The target is a DUF732 domain-containing protein: MGRRRVASSLAIMLLSVVACSRGESDFSTKDKAFVKTVRQEITASRDMSDGQLIESAKAVCNIAEEEDNFLDVVDRTRPALGFTPSDTSYYVGASIAAYCPENKNIIPGA

The starting design is a 64-residue minibinder: MSAKELAKKYGLEEQYKRDKKALKEIMKAESSSSSSSSSEEEEIEEFLHIILQARIYYRLNYNG

The site is mostly helical. The binder's second helix lies along the target from Thr29 to Glu41, a stretch rich in polar and charged side chains. Its third helix covers a more hydrophobic target surface around Phe70, Pro85, Tyr90, Ala94 and Ala97, and reaches the target's tail, Ile107 to Ala110. All structures and binding effects here are predicted by computer, not measured in a laboratory. Each design is compared with the parent sequence, meaning the best one so far.

Q: Binder Ser32 sits in a loop with no lasting target contact, while Ile51, in the third helix, rests on target Tyr90 and Ala94. What does S32P+I51V do?

A: It ranks higher and becomes the parent sequence. Val51 keeps both partners, binder Phe47 trades target Ala98 for Thr37 and Ala94, and binder Arg55 gains a hydrogen bond to the backbone of target Ser86. The smaller valine may let the helix settle closer, though proline could also help by stiffening the loop.

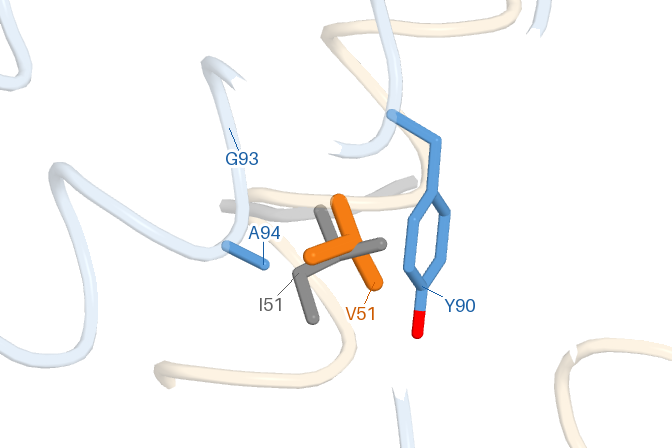
I51V beside target Tyr90, Gly93 and Ala94, with the old side chain gray, the new one orange and target residues blue. The close-ups each come from a single predicted structure, whose polar contacts are dashed; some don't hold up in repeat predictions, and the text doesn't count them.

Q: Binder Arg18, Glu30 and Arg55 form salt bridges with target Glu41, Lys32 and Asp87 respectively, and Val51 touches target Tyr90 and Ala94. How does R18K+E30D+V51F+R55I fare?

A: It ranks far worse. All three salt bridges disappear, and Phe51 meets target Tyr90 and Gly93 but not Ala94. Lost charge pairing and crowding at position 51 are both plausible causes.

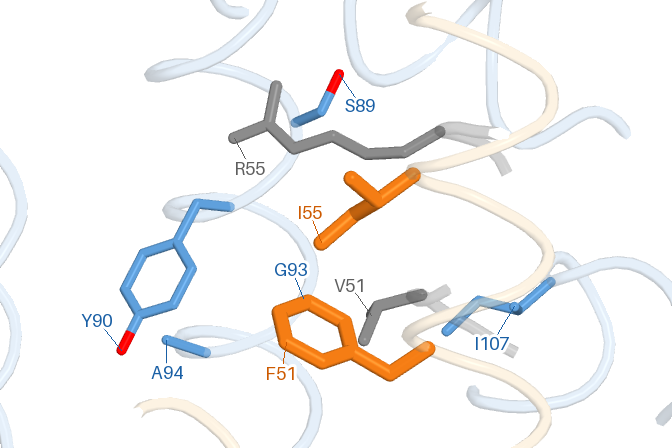
V51F+R55I near target Tyr90, Gly93 and Ala94, with the old binder laid onto the new pose.

Q: Binder Glu30 bonds with target Thr29 and Lys32, while His49 only grazes the target's tail. What comes of E30D+H49F?

A: The rank is about the same, so the parent sequence stays. Asp30 holds both partners this time, and Phe49 leans on target Ala110, while binder Arg55 loses its hydrogen bonds to target Ser86. Small gains and losses may cancel.

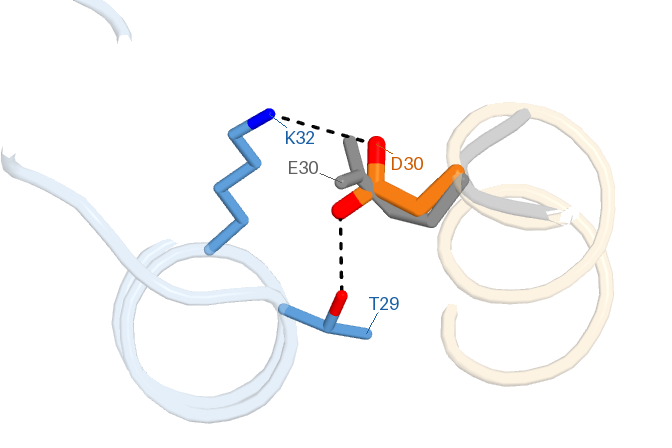
E30D with target Thr29 and Lys32.

Q: In the third helix, the binder's own Glu41 has no regular partner, and Tyr58 lies against target Leu71, Pro85, Ser86 and Ser89. What about E41L+Y58F?

A: This design outperforms the parent sequence in silico, and both mutations are kept. Phe58 retains those contacts except Leu71, and Leu41 stays off the target. The contacts do not explain the gain; shedding a partly buried hydroxyl or steadying a very acidic helix might.

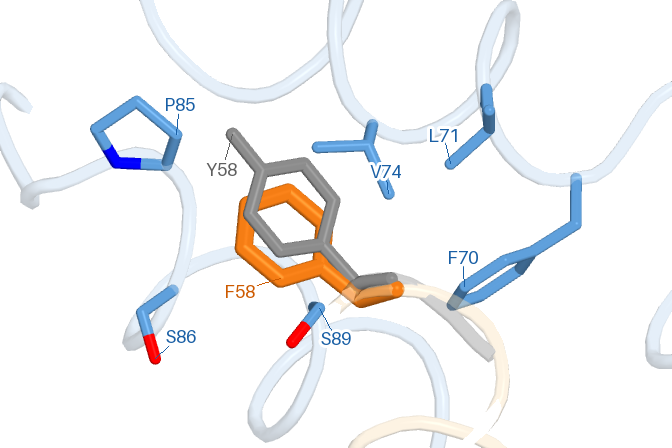
Y58F among target Leu71, Pro85, Ser86 and Ser89.

Q: Binder Met27 brushes target Thr29 from the second helix, and Ser38, in the third, is clear of the interface. Does M27Y+S38E change anything?

A: It ranks about level and is not adopted. Tyr27 settles against target Thr29 and Glu38 finds no partner, so a little more contact at this edge seems insufficient.

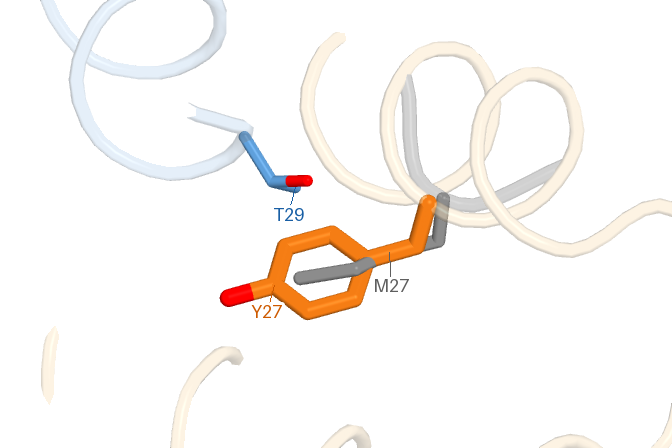
M27Y next to target Thr29.

Q: Binder Ala22 touches target Lys36, and Gln53 lies along the target's tail, hydrogen bonding to the Gly109 backbone. Where does A22L+Q53A rank?

A: About even with the parent sequence, which stays. Leu22 spreads over target Lys36, Thr37 and Gln40, but Ala53 gives up the hydrogen bond, and binder Glu25 loses its salt bridge to target Lys36. Added packing may offset the lost polar bonds.

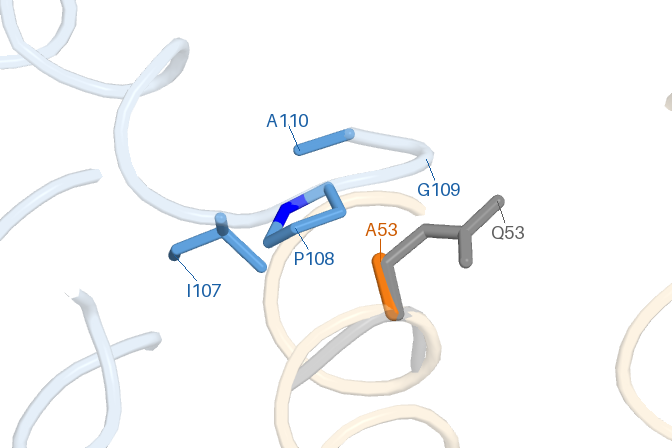
Q53A beside target Ile107 through Ala110.

Q: Binder Gln15 touches target Tyr90, Ala54 faces target Phe70 and Ile107, Arg55 pairs with target Asp87, and Phe58 covers target Pro85. What follows from Q15N+A54Q+R55E+F58N?

A: The design is expected to be a far weaker binder. It cannot be placed reliably on the target, so its contacts are unknown. Likely liabilities include an acid facing target Asp87 and polar amides where nonpolar side chains fit.

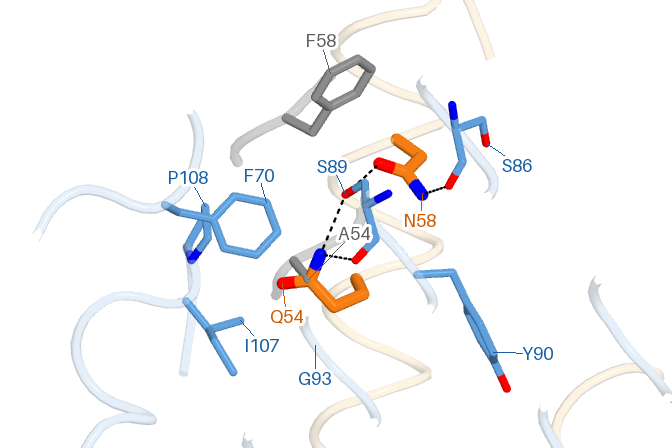
A54Q+F58N with target Phe70, Ser86, Ser89 and Ile107.

Q: Binder Arg18 engages target Gln40 and Glu41, whereas binder Leu12 and Leu41 make no lasting target contact. How does L12A+R18K+L41E compare?

A: It ranks lower. Lys18 holds target Gln40 but loses the salt bridge, perhaps because lysine lacks arginine's reach and broad charged tip. Removing two leucines could also unsettle the binder's helices.

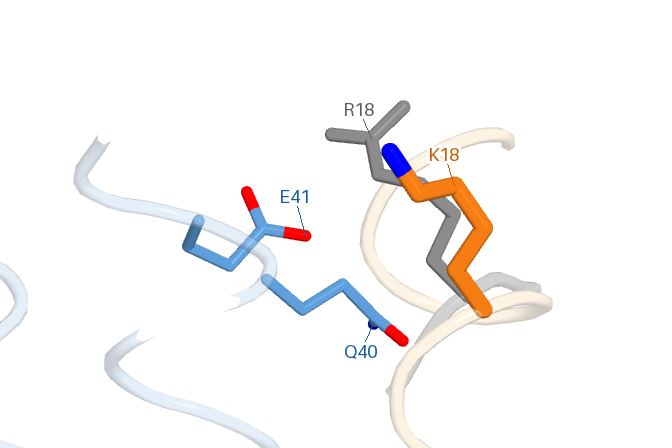
R18K facing target Gln40 and Glu41.

Q: Binder Glu30 bonds with target Thr29 and Lys32, and Phe47 spans target Thr37, Ala94 and Ala97. What happens with E30A+F47Q?

A: It underperforms in silico. Gln47 reaches only target Ala97, and Ala30 touches target Lys30 with no salt bridge. Glutamine is probably a poor substitute for a ring bridging two target helices, though either mutation could contribute.

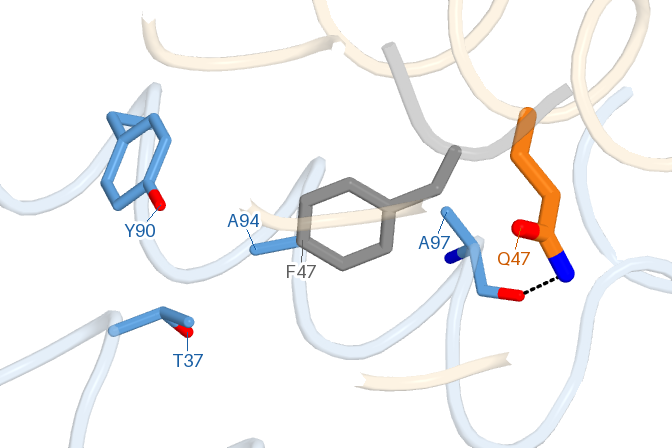
F47Q near target Thr37, Ala94 and Ala97.

Q: Binder Val51 and Arg55 flank target Tyr90, Ala54 meets target Phe70 and Ile107, and Tyr62, in the closing loop, hydrogen bonds to target Asp75. What is the effect of V51I+A54G+R55F+Y62F?

A: The result ranks worse. Ile51 keeps valine's partners, but Gly54 scarcely reaches the target, Phe55 cannot pair with target Asp87, and Phe62 loses the hydrogen bond. These losses probably add up, and glycine may also loosen the helix.

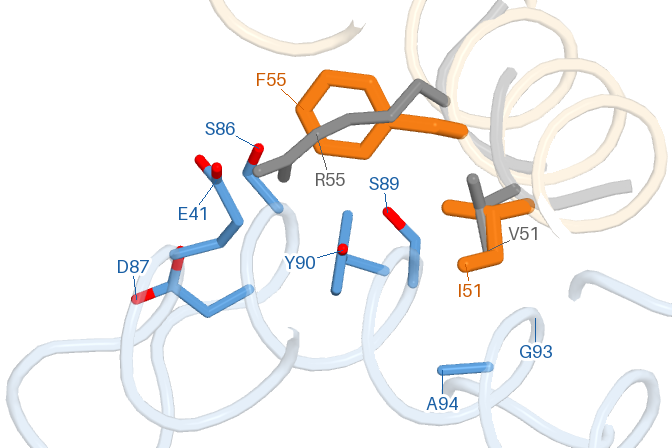
R55F+V51I around target Ser86, Asp87, Tyr90 and Ala94.

Q: Binder Asp19 hydrogen bonds to target Gln40 and Tyr90, while the rings of Phe47 and Phe58 cover the target around Ala94 and Pro85 respectively. How does D19L+F47L+F58I do?

A: It ranks much lower. Leu19 touches target Tyr90 without either hydrogen bond, and Leu47 retains only target Ala97. Ile58 picks up target Phe70 and Val74, which apparently cannot compensate.

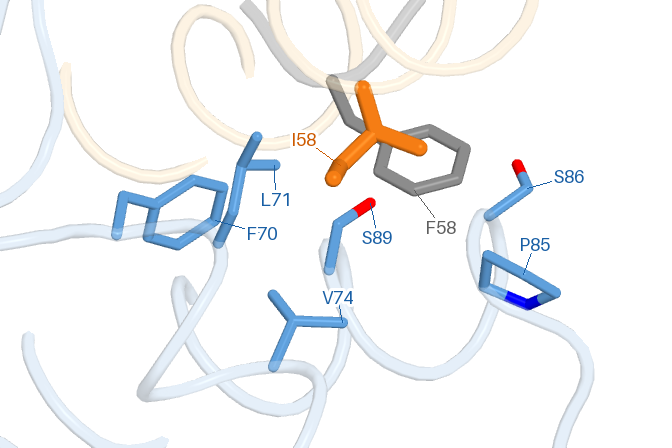
F58I among target Phe70, Val74, Pro85 and Ser89.

Q: Binder Ile26, in the second helix, nestles against target Lys32, Ala33 and Lys36; binder Ser39 and Gly64 lie outside the interface. What does I26V+S39E+G64Q bring?

A: It is expected to be a stronger binder and becomes the parent sequence. Val26 has the same three partners, and Glu39 and Gln64 have none, so the contacts offer no explanation. Glutamate suits a helix better than serine does, which might help at position 39.

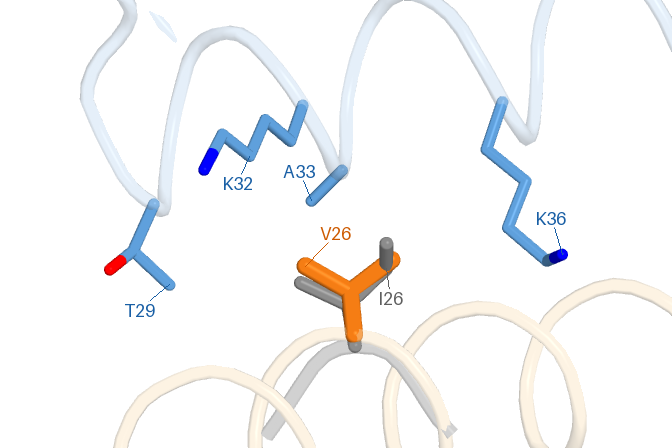
I26V against target Lys32, Ala33 and Lys36.

Q: In the third helix, binder Glu40 has no steady partner, and Glu46 forms a salt bridge with target Lys104. What of E40I+E46A?

A: The rank hardly moves, and the parent sequence stands. Neither new residue holds on to the target. The lost bridge seems dispensable, as salt bridges exposed to water often are.

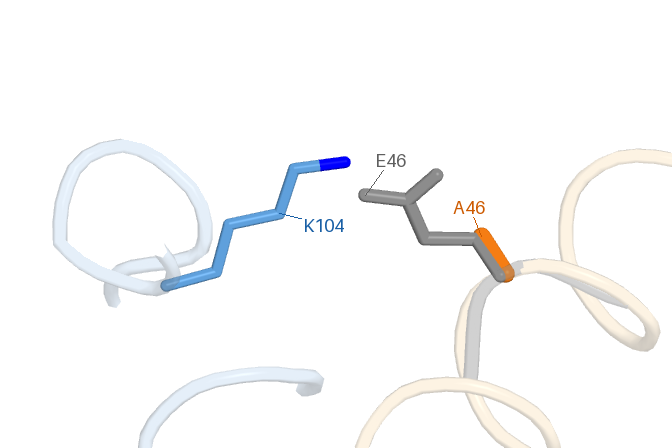
E46A opposite target Lys104.

Q: Binder Leu23 rests on target Ala33 and Thr37, and Val51 on target Tyr90 and Ala94. How does L23V+V51Q turn out?

A: It underperforms heavily in silico. Val23 no longer reaches target Thr37, while Gln51 adds hydrogen bonds to target Tyr90 and the Ala94 backbone. Those bonds may not repay the cost of stripping water from a larger, polar side chain and fitting it into a tight spot.

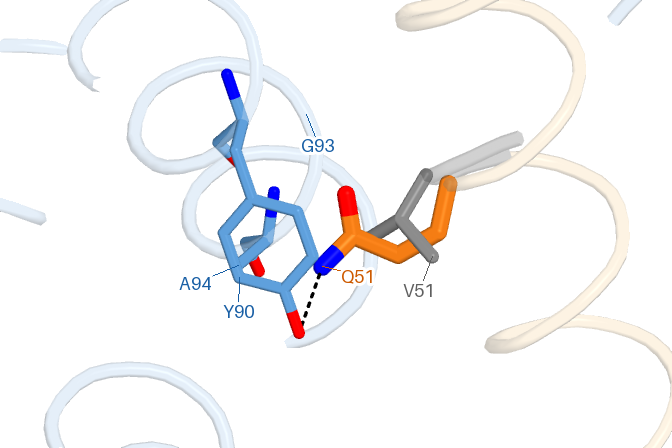
V51Q with target Tyr90, Gly93 and Ala94.

Q: Binder Arg18 pairs with target Glu41, Asp19 bonds to target Gln40 and Tyr90, and Gln53 bonds to target Gly109. Where does R18S+D19F+Q53A land?

A: It ranks far lower. Ser18 bonds to target Gln40 but forms no salt bridge, Phe19 lies on target Thr37, Glu41 and Tyr90 without hydrogen bonds, and Ala53 keeps only target Ala110. Since Q53A also appears in a level design, the changes at 18 and 19 are the likelier causes.

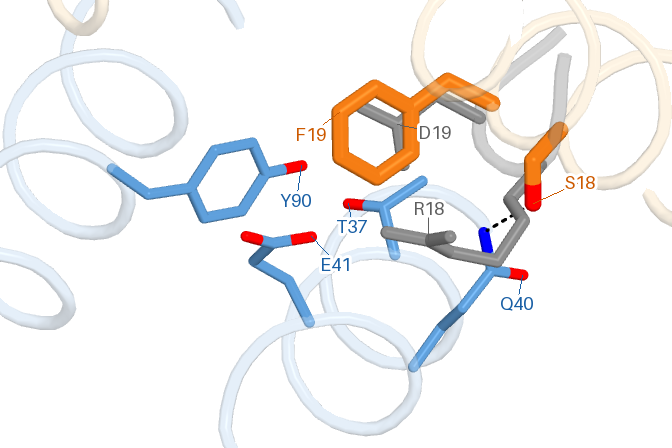
D19F+R18S near target Thr37, Gln40, Glu41 and Tyr90.

Q: Binder Asp19 bonds to target Gln40 and Tyr90, while Ala22, Glu46 and Gln53 meet target Lys36, Lys104 and Gly109 respectively. What results from D19R+A22K+E46L+Q53F?

A: A much weaker binder is expected. Arg19 gains a salt bridge to target Glu41 but drops both hydrogen bonds, and binder Arg18 lets go of target Gln40. Lys22 and Leu46 make only glancing contact, and Phe53 lies on the tail without bonding. One new charge pair seemingly cannot replace so much.

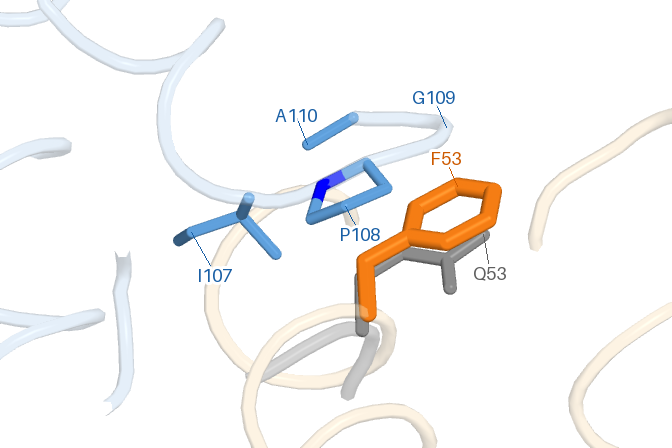
Q53F beside target Ile107 through Ala110.

Q: Along the binder's second helix, Asp19 bonds to target Gln40 and Tyr90, Val26 sits over target Ala33, and Glu30 pairs with target Lys32. How does D19L+V26W+E30W perform?

A: It ranks much worse. Leu19 lies on target Thr37, Glu41 and Tyr90, Trp26 finds no new partners, and Trp30 touches only target Thr29. Hydrophobic bulk appears to be a poor exchange for the polar bonds at 19 and 30.

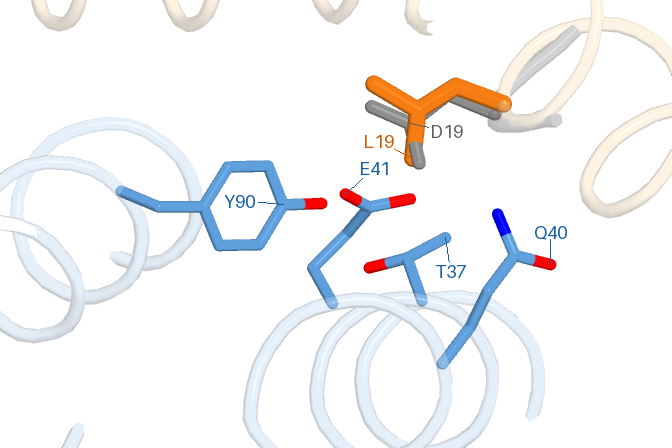
D19L among target Thr37, Gln40, Glu41 and Tyr90.

Q: Binder Glu30 pairs with target Lys32, Arg55 engages target Ser86, Asp87 and Tyr90, and Phe58 covers target Pro85, Ser86 and Ser89. What about E30L+R55T+F58Q?

A: This one underperforms in silico. Leu30 still touches target Thr29 and Lys32 but has no charge, Thr55 only skims target Tyr90, and Gln58 loses target Pro85. Two missing salt bridges and thinner packing probably share the blame.

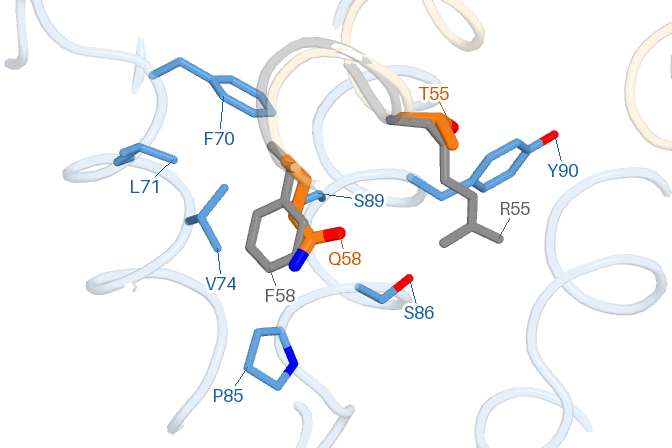
F58Q+R55T near target Pro85, Ser86, Ser89 and Tyr90.

Q: Binder Met27 brushes target Thr29, while binder Ser31 and Ser33, in the loop, and Glu40 have no lasting target contact. What does M27Y+S31H+S33E+E40I do?

A: It ranks better and is carried forward. Tyr27 and His31 both press on target Thr29, and His31 hydrogen bonds to it in place of binder Glu30. Glu33 and Ile40 stay off the target. Because M27Y and E40I each appear in level designs, His31 is a plausible contributor, but no design isolates it.

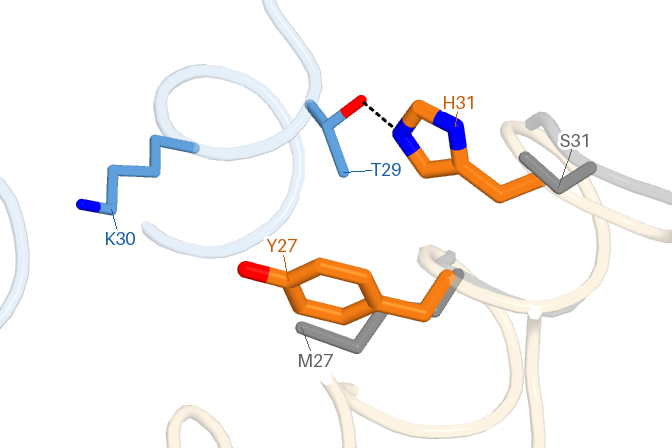
M27Y+S31H with target Thr29 and Lys30.

That design is the best overall, ranking far higher than the start, with a confidently predicted interface: MSAKELAKKYGLEEQYKRDKKALKEVYKAEHPESSSSSEILEEIEEFLHIVLQARIYFRLNYNQ

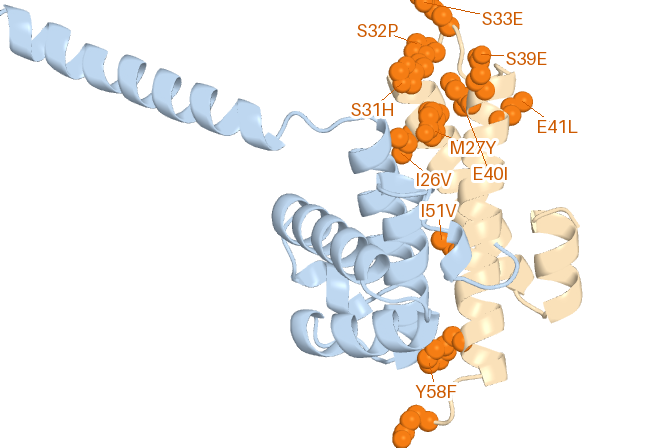
The final complex, with the target pale blue, the binder pale orange and side chains that differ from the start as orange spheres.

What, then, does this target want? The predictions favor a closely fitted nonpolar face on the binder's third helix: aromatic rings at 47 and 58, a compact valine at 51 against target Tyr90 and Ala94, and alanine at 54 against target Phe70 and Ile107. Around that face they favor specific polar partners: binder Arg18 for target Glu41, Asp19 for target Gln40 and Tyr90, and Arg55 for target Asp87. Every design replacing one of these three ranks lower, although always with other mutations present.

Binder positions 46, 49 and 53 look more tolerant, and the edge near target Thr29 accepts rings at 27 and 31. The predictions disfavor bulky or polar side chains at 51, amides in place of the rings at 47 and 58, and trading the bonds of Asp19 or Arg55 for hydrophobic contact alone.